# A nanobody against an ABM domain-containing protein

The target, an ABM domain-containing protein from the Terrabacteria group: MNKDKKMTHTSMAYFSCKEGMGEVLLPAVLEGLTETRAFEGNLSIHTFVDQDNSDRIILWEQWATRENYEAYLHWRVETGMIEGLTPFLTEPPQFTHLEPKD

The starting nanobody: EVQLLESGGGEVQPGGSLRLSCAASGFTFSDIAESWYRQAPGKQREWVSTIYDDGSIKYAESVKGRFTISRDNAKNTLYLQMSSLRAEDTAVYYCAKVTKSGRGGGGYYNLTLYWGQGTLVTVKP

The two are predicted to dock like this:
Amino acid sequence: MNKDKKMTHTSMAYFSCKEGMGEVLLPAVLEGLTETRAFEGNLSIHTFVDQDNSDRIILWEQWATRENYEAYLHWRVETGMIEGLTPFLTEPPQFTHLEPKD
Amino acid sequence: EVQLLESGGGEVQPGGSLRLSCAASGFTFSDIAESWYRQAPGKQREWVSTIYDDGSIKYAESVKGRFTISRDNAKNTLYLQMSSLRAEDTAVYYCAKVTKSGRGGGGYYNLTLYWGQGTLVTVKP
């Protein structure tokens, strides 16, 4: 992303999966990204797995505005994302709003 | 709704063998993975092994070469063959099943994780 563009919103989601559950959860995460990419204001989303721990899943996201991301996250919460993820995680999912420094 | 019932636990001497079974009942629509976990007293539940829907299998390092996971689809039963048992294998063993359910309403994932009630394996010191 060129840093000279209008300010966009960067967010990161971090899922700490129960041992052995990262590989189970990952395909479902990837399938859900179709809806994420279609949601108003989504510019990009990329999925990573920690190379040293396949039970750590990271989503790195760009949104047109923070309000777009918050509306998306609210929609996911209301449609059961947290309840669906919780059995597979060791702790609640972390969602972080990032301020660019360069 | 899926119900899981483990059996086959008991007391065994070091170096011994046990075979655990996990009989599944109820309707299952799409199985994603079937797993064994274990929990020793005062410890967190620890992953042991998983067999995935494509037939691939993974083991925790601590049990590789000693434990074998398998599945009998006709009996809807998951097995764990344990050999060369050690005192540190003493735990309650749980089976787990992940299914993809048909819940509507836009849930991010239609995955359901089921747990059995556990079967105790005691390896004498």
């Amino acid at each position: 992303m060129n840093k000279d563009k209008k300010m966009t919103h960067t967010s990161m989601a971090y899922f700490s999966c129960k041992e052995g559950m990262g590989e189970v959860l990952l395909p479902a995460v990837l399938e859900g990204l179709t809806e994420t990419r279609a949601f108003e204001g989504n510019l990009s989303i990329h999925t990573f797995v920690d190379q040293d721990n396949s039970d750590r899943i990271i989503l790195w996201e760009q949104w047109a505005t923070r309000e777009n991301y918050e509306a998306y996250l609210h929609w996911r919460v209301e449609t059961g994302m947290i309840e669906g993820l919780t059995p597979f995680l060791t702790e609640p999912p972390q969602f972080t709003h990032l301020e660019p420094k360069d | 709704e899926v119900q899981l019932l483990e059996s086959g636990g008991g007391e065994v001497q070091p170096g011994g063998s046990l075979r655990l079974s996990c009989a599944a009942s109820g309707f299952t629509f799409s199985d994603i993975a079937e797993s064994w976990y274990r929990q020793a007293p005062g410890k967190q539940r620890e992953w042991v092994s998983t067999i995935y829907d494509d037939g691939s299998i993974k083991y925790a390092e601590s049990v590789k070469g000693r434990f074998t996971i398998s599945r009998d689809n006709a009996k809807n039963t998951l097995y764990l063959q344990m050999s060369s048992l050690r005192a540190e294998d003493t735990a309650v063993y749980y089976c787990a099943k992940v299914t993809k359910s048909g819940r509507g309403g836009g849930g991010y994932y239609n995955l359901t994780l089921y747990w059995g009630q556990g079967t105790l394996v005691t390896v004498k010191p």

The site was mainly helical. Target residues Met21, Val24, Ala28, Val29, Met81, Leu85 and Phe88 formed a hydrophobic surface, bordered by Glu19, Glu23, Glu31, Arg76 and Thr79. The binder, numbered sequentially along its chain, covered this surface chiefly with CDR3 residues Val98, Tyr108, Tyr109, Leu111 and Leu113, while its framework and CDR2 met the target loop from Glu19 to Val24.

All structures and effects described here were computed, and none was measured by experiment. Each round introduced substitutions into the baseline, the best binder so far, and they were discarded unless stated otherwise.

Round 1. Within the binder, p.Ile32Thr/p.Val98Ile greatly decreased predicted affinity for the target. Position 32 in CDR1 still only grazed target Val24, and Ile98 met target Val24 and Phe88 as valine had. Binder Tyr109 even gained packing against target Phe15 and Met81, so the contacts did not explain the loss.

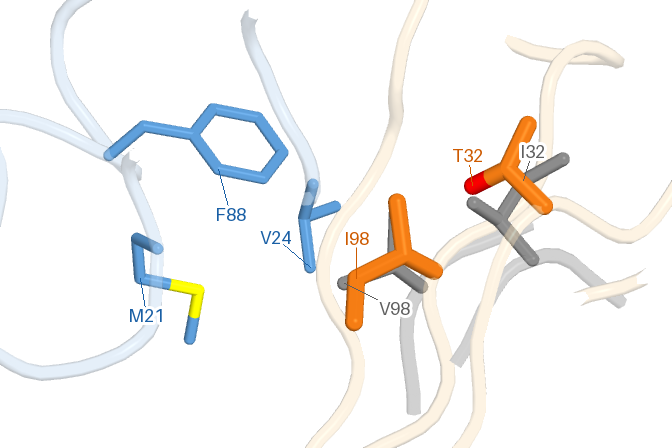
Substitutions p.Ile32Thr/p.Val98Ile near target Met21, Val24 and Phe88, with old side chains gray, new ones orange and target residues blue. Only one of the repeated predictions is pictured each time, with dashes for its possible hydrogen bonds; some don't hold up in repeat predictions, and the text doesn't count them.

Round 2. With p.Gly106Phe/p.Tyr109Leu/p.Leu111Phe, predicted affinity diminished sharply versus the baseline. Binder Tyr109 had covered target Ala28, Val29 and Leu85, Leu111 had met target Ala28 and Phe88, and Gly106 had brushed target Arg76 and Thr79. The variant could not be placed reliably, leaving the cause unresolved.

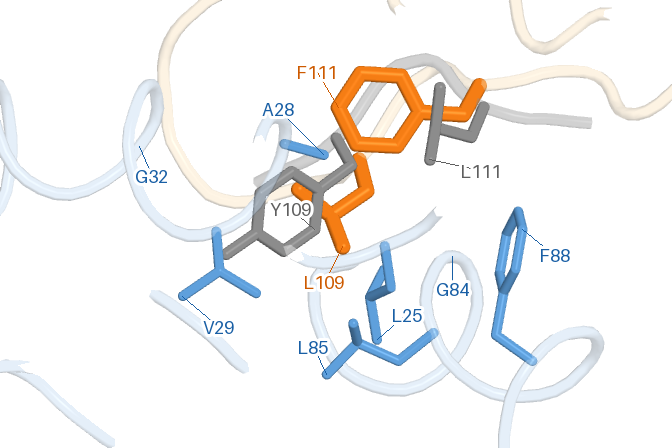
Substitutions p.Tyr109Leu/p.Leu111Phe beside target Ala28, Val29, Leu85 and Phe88.

Round 3. The outcome of p.Tyr108Arg/p.Leu111Phe/p.Thr112Tyr was a large loss of predicted binding. The binder's Tyr108 ring had rested on target Gly32, Arg76 and Met81, whereas Thr112 was peripheral. No dependable pose emerged. A positive charge beside target Arg76 may have been unfavorable, although Phe111 was common to this loss and the previous one.

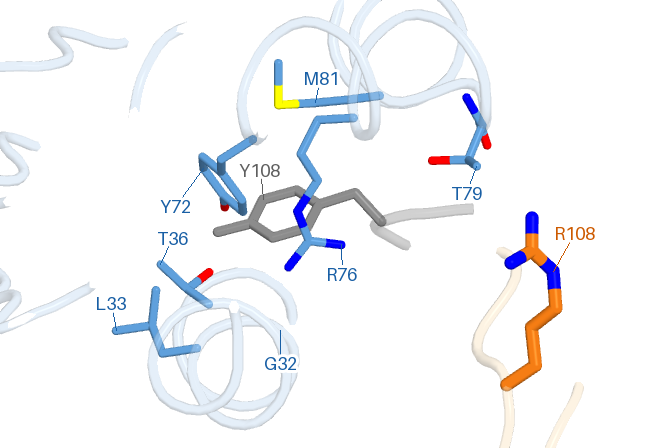
Substitution p.Tyr108Arg, overlaid on the earlier pose, with target Gly32, Arg76 and Met81.

Round 4. The p.Ile32Phe/p.Tyr109Phe/p.Thr112Phe change strongly decreased the binder's modelled affinity. It removed the hydroxyl at position 109 and put large rings at positions that had scarcely reached target Val24 and Phe88. Crowding was possible, but there was no trustworthy complex in which to check it.

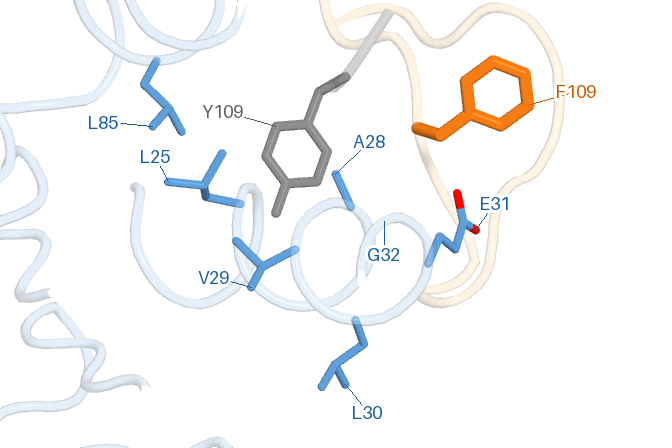
Substitution p.Tyr109Phe, overlaid on the earlier pose, with target Ala28, Val29 and Leu85.

Round 5. With p.Ile57Thr/p.Tyr108Phe/p.Leu111Tyr, predicted affinity improved over the baseline. Binder Phe108 kept the tyrosine's partners and added target Val29, plausibly because a ring without a hydroxyl suited this nonpolar patch. The longer Tyr111 reached target Leu25 as well as Ala28 and Phe88, while position 57 in CDR2 made no lasting contact. Their separate contributions were unknown, and all three were carried forward.

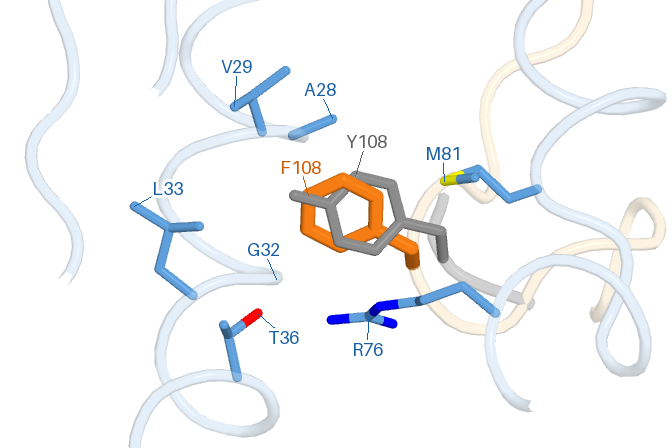
Substitution p.Tyr108Phe among target Val29, Gly32, Arg76 and Met81.

Round 6. The computed outcome of p.Gly106Leu/p.Tyr109Trp/p.Leu113Val was a large loss of binding, and the pose became uncertain. Tryptophan may have been too bulky for the space beside target Ala28, Val29, Met81 and Leu85. Valine may also have been too short to replace binder Leu113 against target Met21, Pro87 and Phe88.

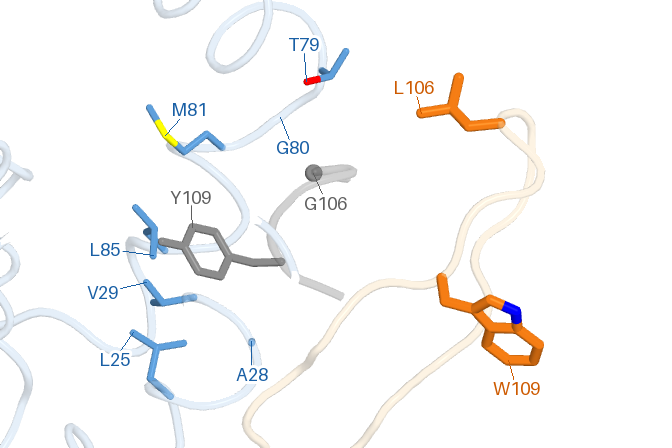
Substitutions p.Gly106Leu/p.Tyr109Trp, overlaid on the earlier pose, with target Val29, Thr79, Met81 and Leu85.

Round 7. Within the binder, p.Ile32Val/p.Gly107Ala/p.Leu113Asp greatly decreased expected affinity. Binder Ile32 and Gly107 had made only glancing contacts, but Leu113 had lain on target Met21, Pro87 and Phe88. Burying a carboxylate there would cost it hydration without supplying a partner. This was a plausible cause, though the variant had no reliable pose.

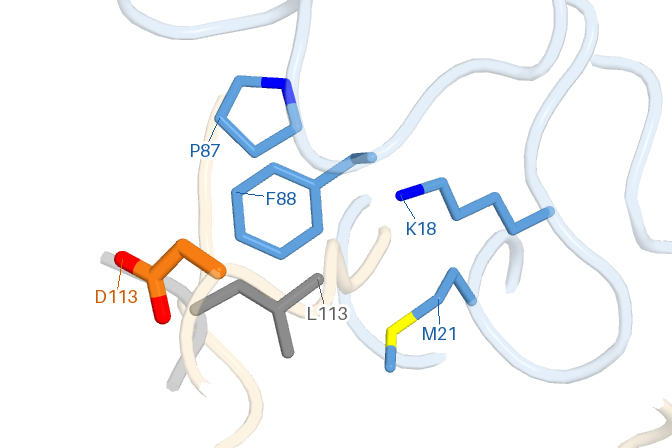
Substitution p.Leu113Asp, overlaid on the earlier pose, with target Met21, Pro87 and Phe88.

Round 8. After p.Phe108Leu/p.Tyr111Ser, predicted affinity fell far below the baseline, with no credible placement. The binder gave up the ring against target Val29, Gly32, Arg76 and Met81 and the ring against Leu25, Ala28 and Phe88. The smaller replacements probably covered too little hydrophobic surface.

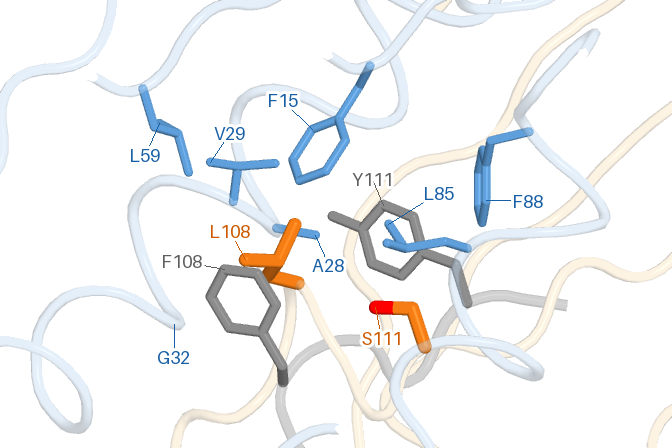
Substitutions p.Phe108Leu/p.Tyr111Ser near target Ala28, Val29, Gly32 and Phe88.

Round 9. The outcome of p.Tyr52Arg/p.Tyr109Pro/p.Leu113Phe was a large loss of modelled binding. The pose shifted: binder Pro109 met only target Ala28 and Glu31, Phe113 kept only target Met21, and Arg52 lost the packing on target Val24. New polar contacts, including a salt bridge from binder Arg103 to target Glu35, apparently could not make up for the lost hydrophobic packing.

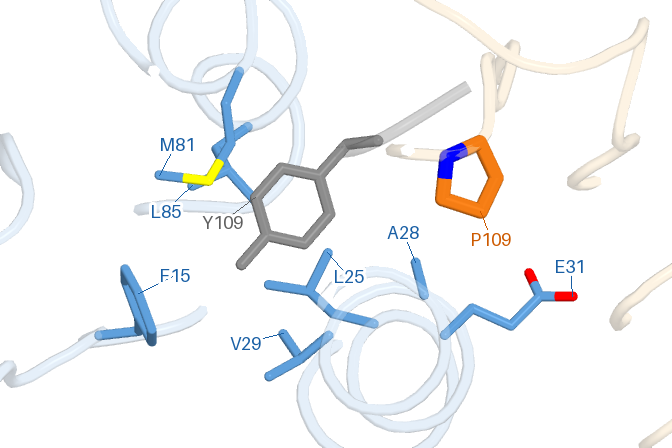
Substitution p.Tyr109Pro with target Ala28, Val29, Glu31, Met81 and Leu85.

Round 10. The p.Tyr52Lys/p.Tyr109Phe/p.Tyr111Leu change did not appreciably alter predicted affinity, and the baseline stood. Binder Phe109 gained target Leu25 and released Met81, while Leu111 lost target Leu25, perhaps an even exchange. Binder Lys52 left target Val24 and merely skimmed Glu23. The hydroxyl at position 109 thus appeared dispensable, at least in this combination.

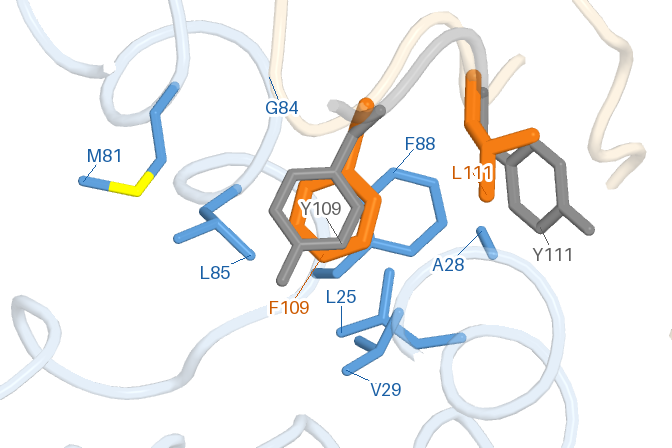
Substitutions p.Tyr109Phe/p.Tyr111Leu beside target Leu25, Ala28, Met81 and Phe88.

Round 11. With p.Phe108Gly/p.Leu113Val, computed affinity diminished steeply, and no pose was secure. Glycine removed the whole side chain facing target Val29, Gly32, Arg76 and Met81 and may have loosened CDR3. Valine again shortened the binder's reach toward target Pro87 and Phe88, so either substitution could have contributed.

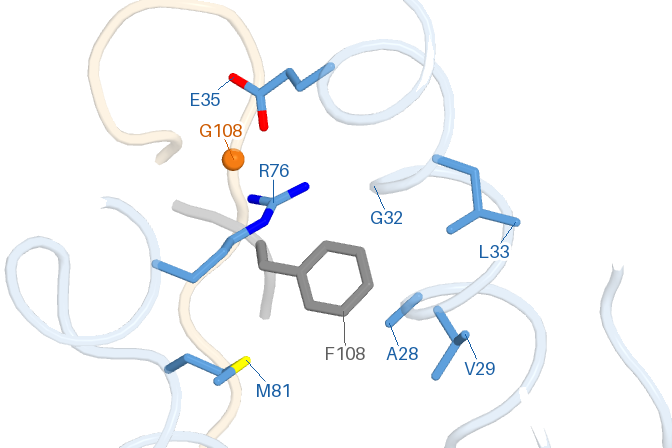
Substitution p.Phe108Gly, overlaid on the earlier pose, with target Val29, Gly32, Arg76 and Met81.

Round 12. The result of p.Gly105Arg/p.Gly106Ala/p.Tyr111His was a large predicted loss of binding, without a well-defined complex. Histidine offered a smaller, more polar ring to target Leu25, Ala28 and Phe88. The two binder glycines had made little or no contact, but their flexibility could have helped the loop turn.

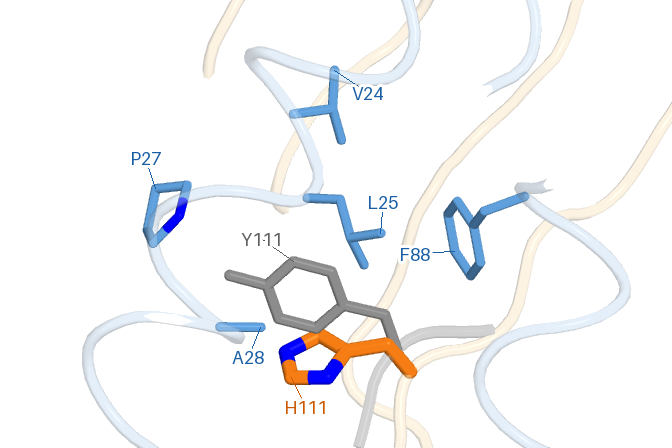
Substitution p.Tyr111His, overlaid on the earlier pose, with target Leu25, Ala28 and Phe88.

Round 13. Within the binder, p.Gly105Arg/p.Tyr111Lys greatly decreased modelled affinity and left the pose in doubt. Binder Gly105 had no stable partner, so suspicion fell mainly on lysine, which put a charge where tyrosine had covered nonpolar target residues. An effect of arginine on the loop could not be excluded.

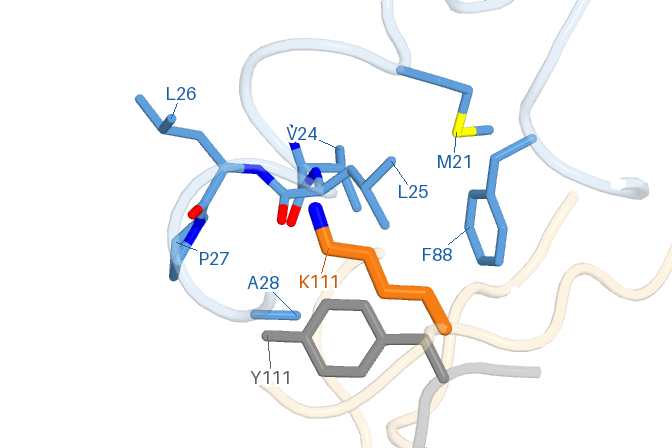
Substitution p.Tyr111Lys, overlaid on the earlier pose, with target Val24, Leu25, Ala28 and Phe88.

Round 14. After p.Tyr52Trp/p.Val98Leu/p.Tyr111Lys, expected affinity was much diminished versus the baseline. Lysine recurred alongside enlargements of binder Tyr52, which had lain on target Val24, and Val98, which had sat against target Met21, Val24 and Phe88. Without a reliable pose, buried charge and crowding could not be distinguished as causes.

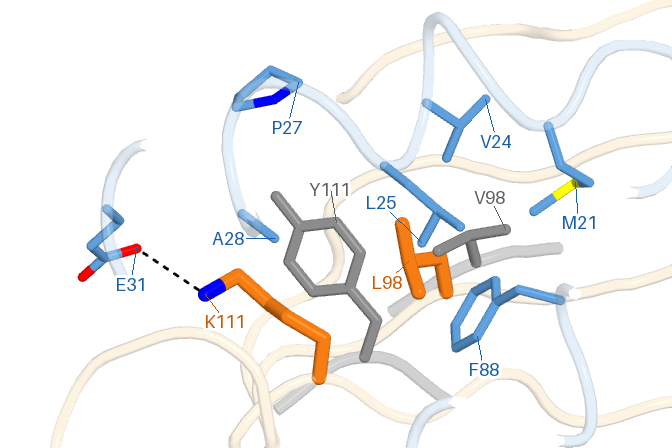
Substitutions p.Val98Leu/p.Tyr111Lys near target Met21, Val24, Ala28 and Phe88.

Round 15. The outcome of p.Lys100Arg/p.Gly104Lys/p.Tyr109Ile was a gain in predicted binding. Binder Ile109 kept target Ala28, Val29 and Leu85, released Met81, and added Leu25, Gly84 and Phe88, suggesting that its compact, branched shape fitted between the helices. Binder Arg100 preserved the salt bridge to target Glu31, and Lys104 found no steady partner. Isoleucine was not tested alone, and all three substitutions entered the baseline.

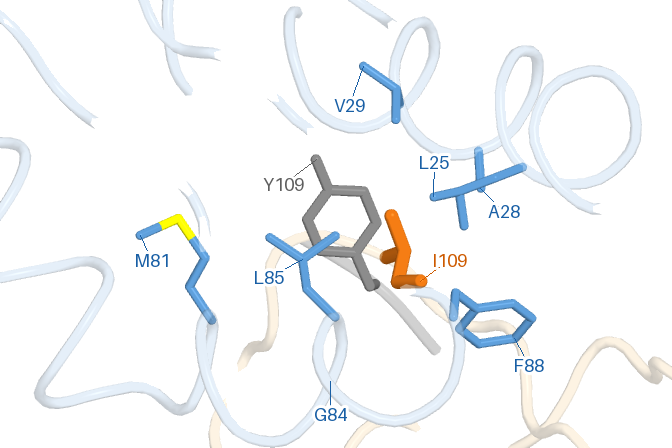
Substitution p.Tyr109Ile among target Leu25, Ala28, Val29, Gly84, Leu85 and Phe88.

Round 16. The p.Phe108Tyr/p.Ile109Lys change sharply decreased the binder's computed affinity, and no convincing pose remained. In the new baseline, binder Phe108 had also reached target Phe15, Leu33 and Leu85, surroundings that might resist a hydroxyl. Since tyrosine had been accommodated earlier, however, the likelier cause was lysine's charge in the hydrophobic seat of Ile109.

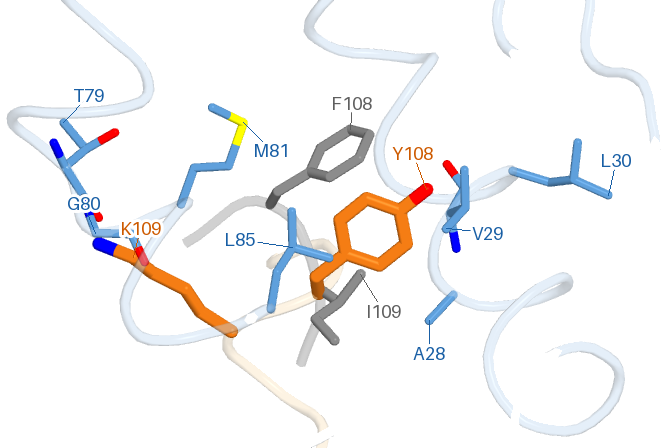
Substitutions p.Phe108Tyr/p.Ile109Lys, overlaid on the earlier pose, with target Ala28, Val29, Met81 and Leu85.

Round 17. With p.Phe108Glu/p.Tyr111Leu, predicted affinity dropped far below the baseline. Binder Glu108 abandoned the ring's contacts and only brushed target Thr79, Gly80 and Met81, consistent with a charge avoiding burial. The pose moved, the backbone hydrogen bond from binder Gly107 to target Thr79 broke, and Leu111 fell short of target Leu25.

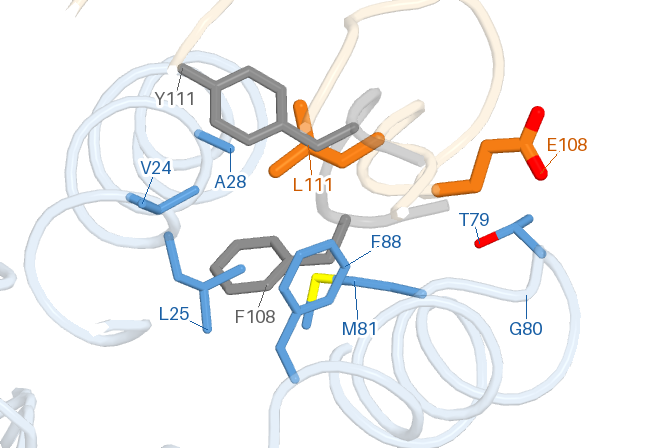
Substitutions p.Phe108Glu/p.Tyr111Leu with target Leu25, Thr79, Met81 and Phe88.

Round 18. The outcome of p.Ser30Gly/p.Gly105Val was a gain in modelled binding, and both substitutions were kept. Position 30 in CDR1 had no steady contact before or after, and position 105 merely traded a light touch on target Thr79 and Gly80 for one on Glu35. The backbone of binder Gly106 gained a hydrogen bond to target Thr79, while Tyr52 lost its hydrogen bond to target Glu23 and Ile109 its contact with target Phe88. The loop may have settled more favorably, but these mixed changes gave no clear explanation.

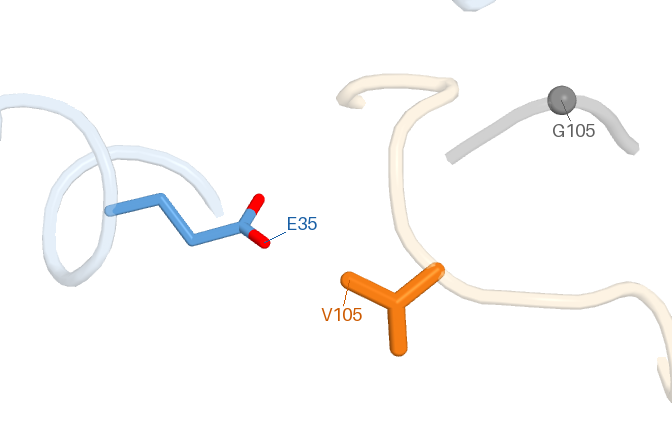
Substitution p.Gly105Val near target Glu35, with the old binder overlaid on the new pose.

Round 19. Within the binder, p.Ile32Thr/p.Tyr52Lys/p.Asn110Phe greatly decreased predicted affinity. Position 110 exchanged a hydrogen bond to target Glu31 for packing on Gly80, Met81 and Gly84, and positions 32 and 52 lost touch with target Val24. Binder Phe108 lost target Phe15 and Val29, and Gly106 lost its bond to target Thr79, suggesting that the new ring made its contacts at its neighbors' expense.

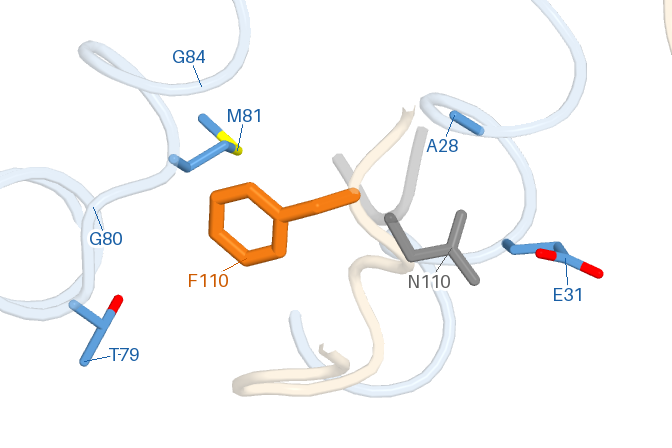
Substitution p.Asn110Phe beside target Glu31, Gly80, Met81 and Gly84.

The best design was the baseline set in round 18, which was predicted to bind far better than the starting nanobody. It carried p.Ser30Gly/p.Ile57Thr/p.Lys100Arg/p.Gly104Lys/p.Gly105Val/p.Tyr108Phe/p.Tyr109Ile/p.Leu111Tyr.

Its sequence: EVQLLESGGGEVQPGGSLRLSCAASGFTFGDIAESWYRQAPGKQREWVSTIYDDGSTKYAESVKGRFTISRDNAKNTLYLQMSSLRAEDTAVYYCAKVTRSGRKVGGFINYTLYWGQGTLVTVKP

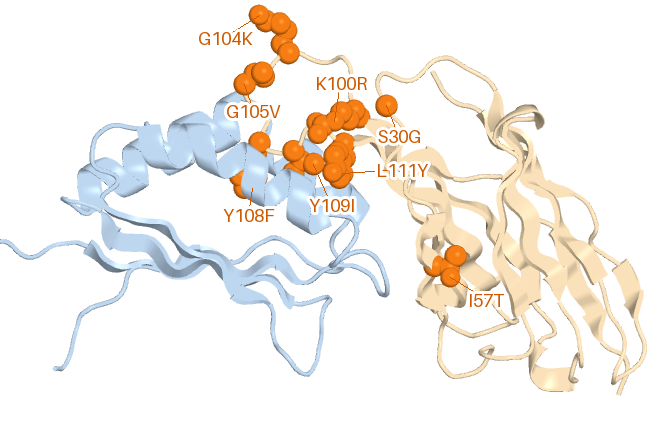
The final complex, with the target pale blue, the binder pale orange and side chains that differ from the start as orange spheres.

The predictions favored a CDR3 that laid closely fitting hydrophobic side chains on the target helices. The preferred binder combination was phenylalanine at 108 against target Phe15, Val29, Leu33 and Met81, isoleucine at 109 against Leu25, Val29 and Leu85, and tyrosine at 111 against Leu25, Ala28 and Phe88. Phenylalanine at 109 with leucine at 111 was also tolerated. Binder Val98 and Leu113, both on target Met21 and Phe88, were never improved upon.

At the rim, the favored design held target Glu31 with binder Arg100 and Asn110, target Glu23 with Lys58, and target Glu19 with framework Tyr37 and Trp47. Binder Ala33 and Tyr52 covered target Val24, and the backbones of Gly106 and Gly107 bonded to target Thr79.

The predictions disfavored variants that placed a charge at binder position 108, 109, 111 or 113, removed the ring at 108, enlarged Val98, or replaced Gly106 or Gly107. Because substitutions always came in groups, these preferences were inferences from combinations. Their common lesson was that new peripheral contacts did not appear to repay a major loss of packing at the hydrophobic center.